The starting design is a 124-residue nanobody directed at a DUF2969 domain-containing protein from Vagococcus elongatus. All structures and outcomes here are computational estimates, and none has been measured.

Target: MNEKEQAKVNKMSKNKNTNKNTEIEVKEFEINKEGKLIPCYELKVGKKIIGTLEETEPKKISVIMDGETAMVVKTVEEGIEAVIRQWNLFQ

Starting design: EVQLVESGGGLVQPGGSLRLSCAASGRTLSFGTTGWYRQAPGKGRELVAGINEILSDIGYADSVKGRFTISRDNAKNTLYLQMNSLRPEDTAVYYCAFRSKISANYEPELFEYWGQGTLVTVSS

Folding the sequences together gives this model.
Amino acid sequence: MNEKEQAKVNKMSKNKNTNKNTEIEVKEFEINKEGKLIPCYELKVGKKIIGTLEETEPKKISVIMDGETAMVVKTVEEGIEAVIRQWNLFQ
Amino acid sequence: EVQLVESGGGLVQPGGSLRLSCAASGRTLSFGTTGWYRQAPGKGRELVAGINEILSDIGYADSVKGRFTISRDNAKNTLYLQMNSLRPEDTAVYYCAFRSKISANYEPELFEYWGQGTLVTVSS
């Protein structure tokens, strides 16, 4: 288990909130940018889109929230966690 | 296309061990929720163990706690179930399942994708 996986486990055990059971839908799709197929991931809570990820290159995933690139991460899992963390903080 | 392929079932004596594997293709298991389920003859599918690593959540049925361990190898996109101290009542077809929602709700009715099942028989 790498440091990121251990850090996620520690974070979740420390951040136990009442009534914060969230089901996040992840939809995978591709978009065509200049002839290149880009893997994308849309995250939703209910009908609300809470973030989108675009894997523009290996280990280069743009995390898009509120229509802006908020950060770039190295794995899709890291991006999913970042979107969920941001959503939880501003609820 | 999502495919889940279970392996590792077989005949084992009470007190024995088996390790089940579920190899996935078409989807990355860590982007959703996975679990192991079992079905004995004439019964519905019941949860054995579910896991969602992004939420740091693992759920076990009471009947298997301390004996079974669910785990995942994300590099191989494979889900595992280590079954120790097996009992005759563990006899069932074991299924791997995946749903594309990140959730700690492991109710079998919510899962979209299922493997073909692997038979585990615990008998003298």

Numbering runs sequentially along each chain rather than by an antibody scheme. CDR1 and CDR2 face a target helix: binder Ser30 hydrogen-bonds to Glu77, Phe31 rests against Val76, Glu77 and Ile80, and Ile54 meets Ile80. CDR3 follows a target loop into a strand. There, binder Arg99 and Ser103 engage Glu23, Lys101 lies against Glu25, and Ile102 pairs its backbone with Ile24 while touching Val26. Each variant is built on the best design so far, the incumbent.

## Variant 1

Following Thr28 to Val, Arg99 to Thr and Ser103 to Asn, the binder is predicted to bind far less tightly. No reliable pose emerges. Thr cannot reproduce Arg99's salt bridge to target Glu23, and Asn may disturb Ser103's hydrogen bond to it, but the edits cannot be judged separately.

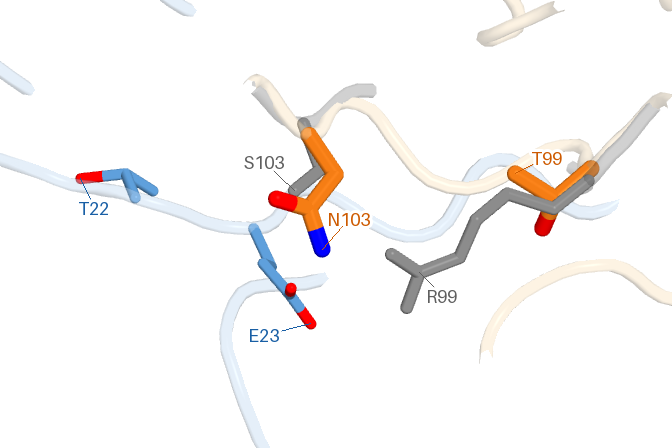
Ser103 to Asn and Arg99 to Thr, overlaid on the earlier pose, with old side chains gray, new ones orange, and target Thr22 and Glu23 blue. In every panel, a dashed line is a polar contact in that particular model; the text follows the consensus of the predictions, so the two can differ.

## Variant 2

The variant with Phe31 to Lys, Ser100 to Trp and Ser103 to Pro performs far worse in prediction, with no dependable placement. Lys brings charge to a largely hydrophobic contact, Trp adds bulk beside target Ile24 and Val26, and Pro removes the hydroxyl serving target Glu23. Any of these could be responsible.

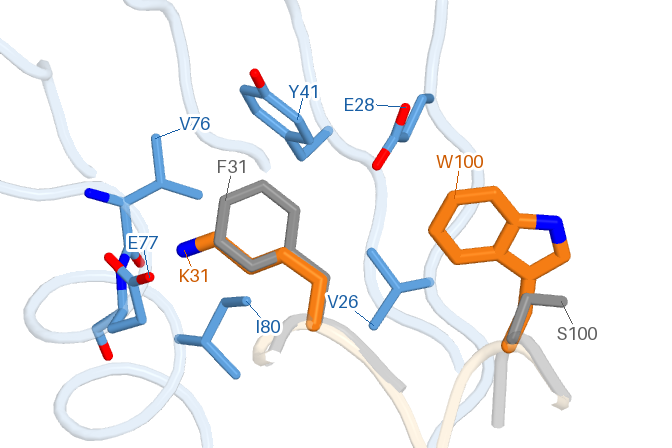
Phe31 to Lys and Ser100 to Trp, overlaid on the earlier pose near target Val26, Glu77 and Ile80.

## Variant 3

With Phe31 to Tyr, Ile102 to Phe and Leu110 to Phe in place, predicted binding is weaker. Tyr31 additionally reaches target Tyr41, and Phe102 reaches target Ile80 and Ile84, while position 110 loses its faint touch on target Glu23. The broader contacts do not explain the decline.

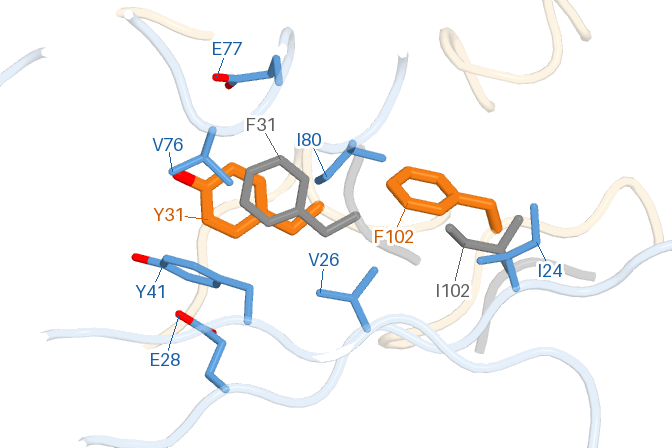
Ile102 to Phe and Phe31 to Tyr, with target Ile24, Val26, Tyr41 and Ile80.

## Variant 4

Ser56 to Gly likely leaves complex formation unaffected. Neither residue at this CDR2 position makes lasting contact with the target, and the starting design remains the incumbent.

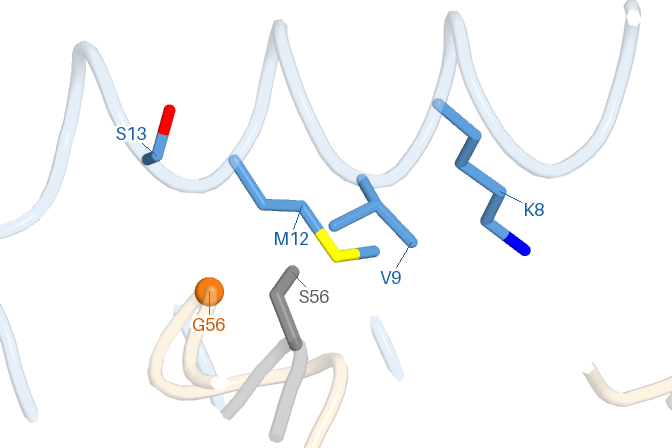
Ser56 to Gly, with target Lys8, Val9, Met12 and Ser13.

## Variant 5

Following Ser30 to Arg, the binder is expected to bind more tightly. A salt bridge replaces the hydrogen bond to target Glu77. The pose also shifts: binder Phe31 trades Glu77 for Val26 and Glu28, and binder Lys101 leaves Glu25. Charge pairing, reseating or both may account for the gain. Arg30 is carried forward.

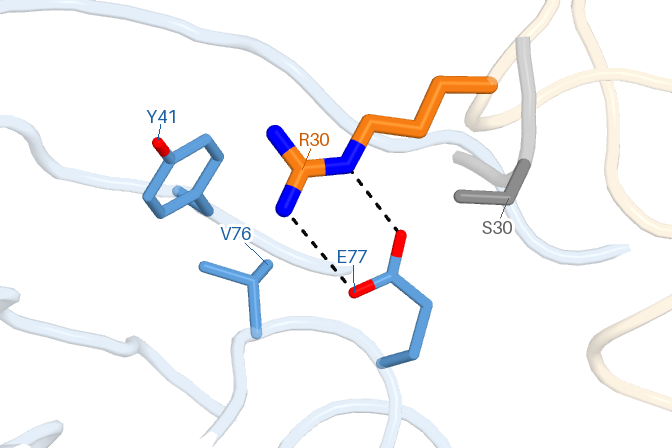
Ser30 to Arg, with target Tyr41, Val76 and Glu77.

## Variant 6

The Ala104 to Val variant performs worse than the incumbent in prediction. This CDR3 alanine sits against target Lys20; with Val, that contact disappears and the pose moves. The branched side chain may be too bulky here.

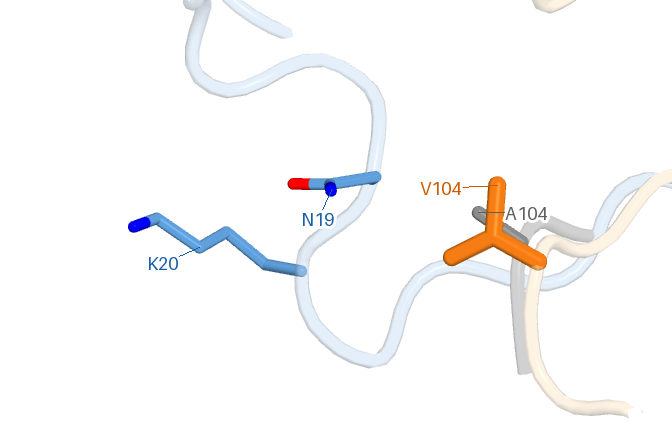
Ala104 to Val, with target Asn19 and Lys20.

## Variant 7

With Arg99 to Lys in place, predicted binding is stronger. The salt bridge to target Glu23 persists, and binder Lys101 gains contact with target Ile24. The smaller charged group perhaps lets CDR3 settle more closely. Lys99 joins the incumbent.

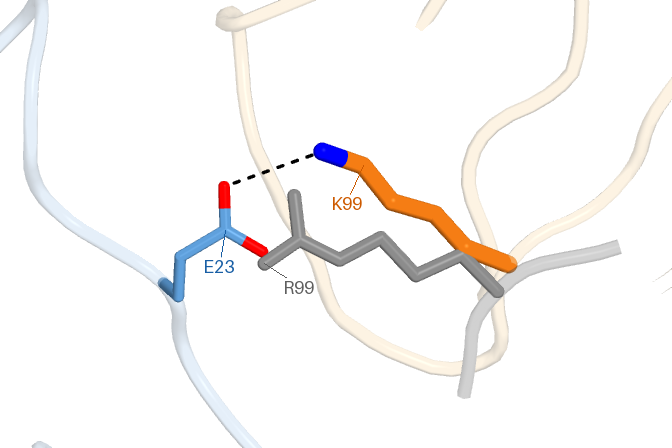
Arg99 to Lys, with target Glu23.

## Variant 8

Together, Arg30 to Ser, Lys101 to Ser and Pro108 to Ala likely leave complex formation about unchanged. Position 30 returns from a salt bridge to a hydrogen bond with target Glu77. Ser101 gives up target Ile24 but hydrogen-bonds to Glu23, and position 108 stays off the interface. Gains and losses may cancel, and the incumbent stands.

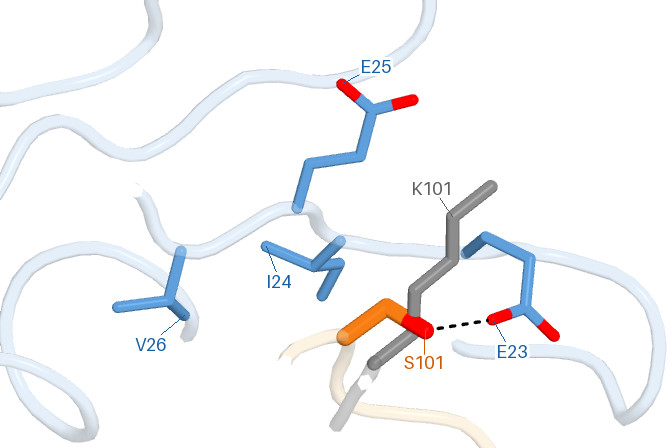
Lys101 to Ser, with target Glu23, Ile24, Glu25 and Val26.

## Variant 9

Following Phe31 to Met, the binder is predicted to bind less tightly. The ring spans target Val26, Glu28 and Tyr41 on the strands as well as Val76, Glu77 and Ile80. Met keeps only the latter group, and in this setting the lost reach plausibly explains the decline.

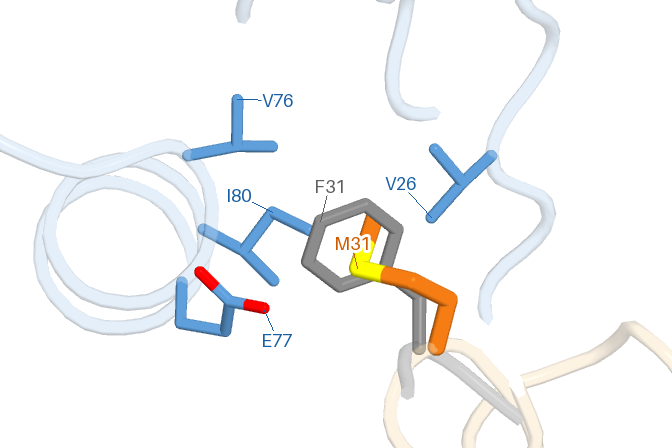
Phe31 to Met, with the old binder overlaid on the new pose beside target Val26, Val76, Glu77 and Ile80.

## Variant 10

The variant with Gly32 to Leu and Lys101 to Ser performs better in prediction. Leu32 gives CDR1 a new hydrophobic contact with target Val26, while Ser101 exchanges packing for a hydrogen bond to target Glu23. Binder Arg27 also engages Glu28 and the Val26 backbone. Ser101 appeared in the neutral variant 8, which hints at a role for Leu32 without isolating it. Both edits are kept.

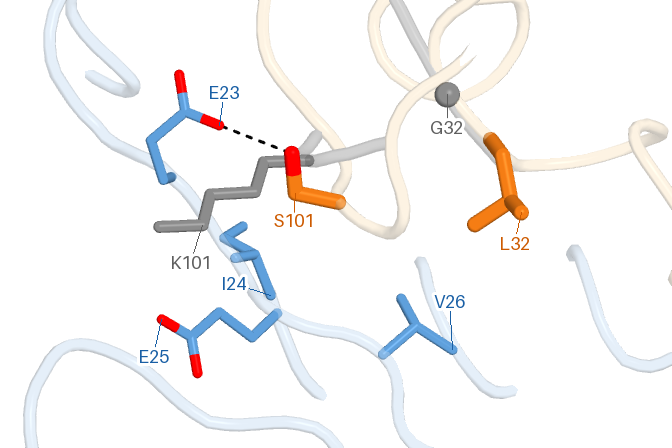
Lys101 to Ser and Gly32 to Leu, with target Glu23, Ile24, Glu25 and Val26.

## Variant 11

With Phe31 to Ile, Ile54 to Leu and Leu110 to Ile in place, predicted binding is much weaker. Positions 54 and 110 keep their partners. Ile31 touches target Glu77 and Ile80 but loses Val26, Tyr41 and Val76, and binder Arg27 and Leu32 also release Val26. CDR1 loosening from the strand is a plausible cause, though no single edit can be blamed.

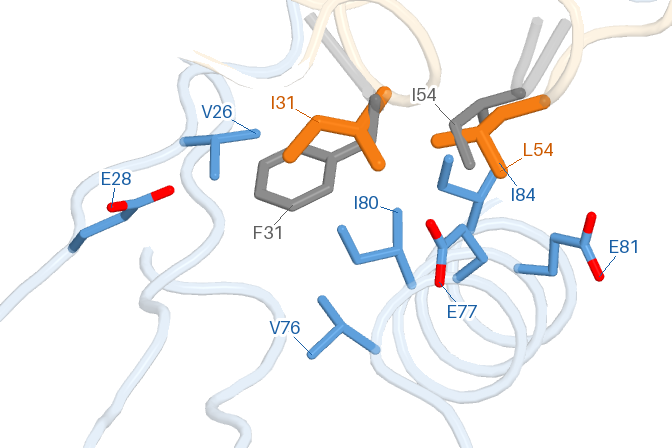
Phe31 to Ile and Ile54 to Leu, with target Val26, Glu77, Ile80 and Glu81.

## Variant 12

Ile102 to Tyr likely disfavors complex formation strongly, and no trustworthy pose is found. Ile102 nestles among target Val26, Ile80 and Ile84 while its backbone bonds to Ile24. A large ring with a polar tip probably suits this hydrophobic patch poorly. Phe here also belonged to a weaker variant.

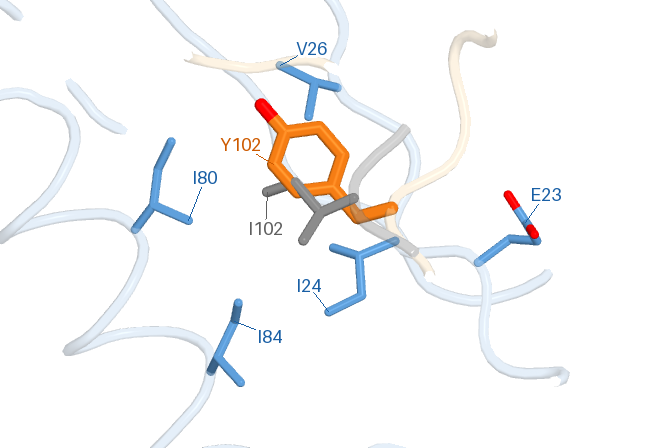
Ile102 to Tyr, overlaid on the earlier pose among target Ile24, Val26, Ile80 and Ile84.

## Variant 13

Following Arg30 to Ser, Phe31 to Pro and Leu55 to Ile, the binder is expected to bind more tightly. Ser30 hydrogen-bonds to target Glu77, and Pro31 retains only target Ile80. Binder Thr28 takes over from Arg27 in bonding to target Glu28, through both backbone and side chain. Position 55 switches from target Thr18 to Phe90, which binder Ile102 now touches too.

Proline may brace CDR1 in a shape that compensates for the missing ring, but the credit belongs to the combination. All three edits are carried forward.

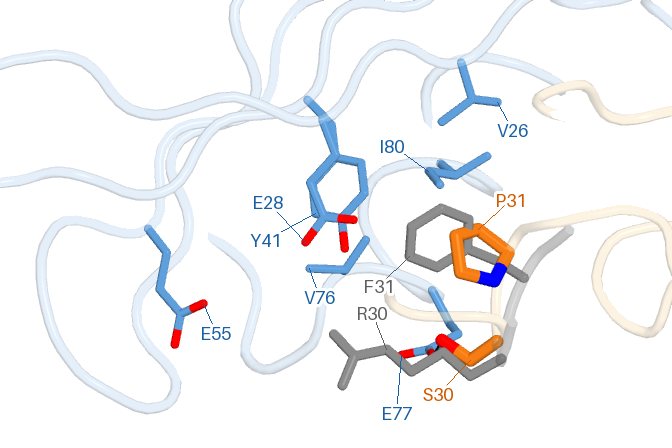
Phe31 to Pro and Arg30 to Ser, with target Val26, Glu28, Glu77 and Ile80.

## Variant 14

The variant with Ser103 to Ala and Asn105 to Asp performs far worse in prediction. Ala103 still touches target Glu23 but cannot hydrogen-bond through its side chain. Position 105 drifts from target Lys20 and Glu23 to graze Ser13, Asn15 and Lys16. The pose shifts, and the contacts with target Phe90 vanish. The missing hydroxyl or the added negative charge could be at fault.

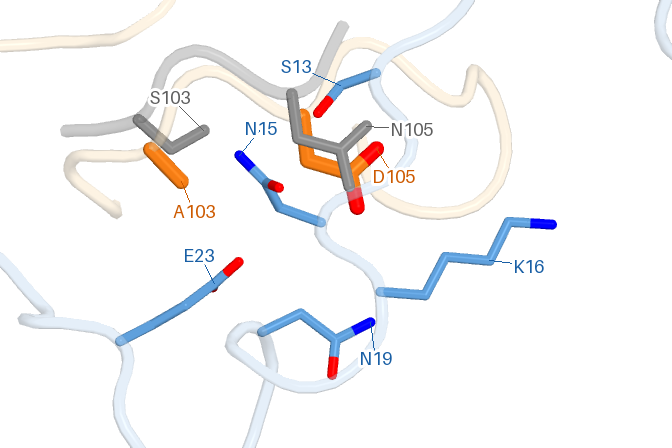
Ser103 to Ala and Asn105 to Asp, with the old binder overlaid on the new pose near target Asn15, Lys16 and Glu23.

## Variant 15

With Ser100 to Val in place, predicted binding is weaker. The backbone bond to target Val26 survives, but binder Thr28 loses its bonds to Glu28 and binder Ile55 leaves Phe90. The branched side chain may unsettle neighboring loops, at a cost that new contacts elsewhere do not repay.

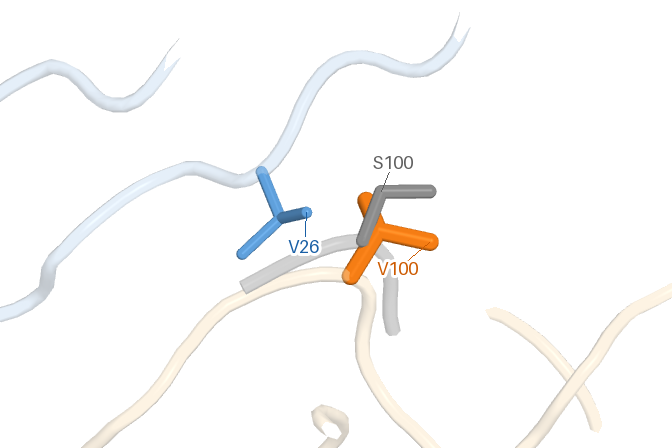
Ser100 to Val, with target Val26.

## Variant 16

Ser103 to Lys with Leu110 to Lys likely disfavors complex formation strongly, and yields no credible pose. Both positions lie near target Glu23, yet adding positive charge does not help. Lys103 may be too long to replace serine's close hydrogen bond, although its effect is not isolated.

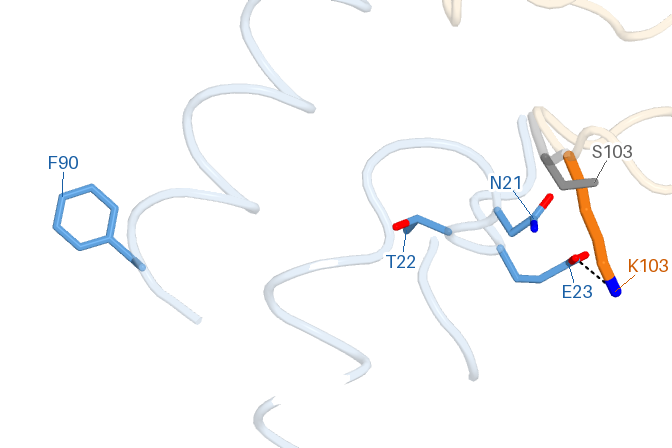
Ser103 to Lys, overlaid on the earlier pose near target Thr22, Glu23 and Phe90.

## The resulting design

Variant 13 is the overall best, with a confidently modelled interface and much stronger predicted binding than the start. It carries Pro31, Leu32, Ile55, Lys99 and Ser101, with position 30 back at Ser.

Final design: EVQLVESGGGLVQPGGSLRLSCAASGRTLSPLTTGWYRQAPGKGRELVAGINEIISDIGYADSVKGRFTISRDNAKNTLYLQMNSLRPEDTAVYYCAFKSSISANYEPELFEYWGQGTLVTVSS

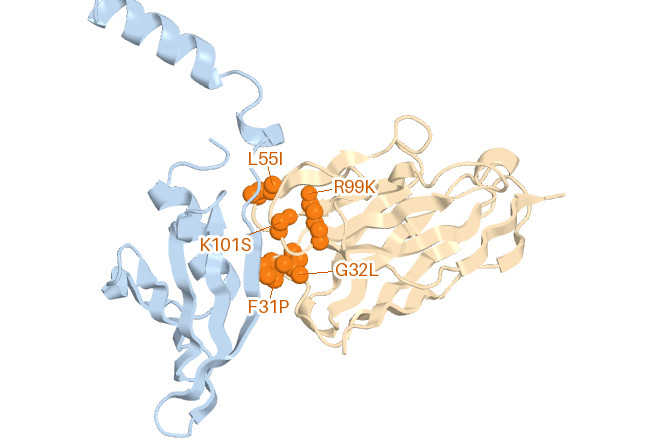
The whole final complex, with the target pale blue, the binder pale orange and the side chains that differ from the start as orange spheres.

## What this target wants

The predictions favor a CDR3 that surrounds target Glu23 with Lys99 and the small hydroxyl side chains of Ser101 and Ser103. Every variant replacing Ser103 fares far worse, though always alongside other edits. Binder Ser100 and Ile102 pair their backbones with target Val26 and Ile24.

For the hydrophobic surface of target Val26, Ile80 and Phe90, the predictions favor aliphatic side chains: Leu32, Ile54, Ile55 and Ile102. Position 31 depends on context, with Phe preferred to Met, and Pro succeeding in company with Ser30 and Ile55. Target Glu28 and Glu77 take polar partners, Thr28 for the former and Ser or Arg at binder position 30 for the latter.

The predictions argue against aromatic bulk at binder position 102, especially Tyr, against enlarging Ser100 or Ala104, and against assuming that extra lysines will help simply because the site is acidic.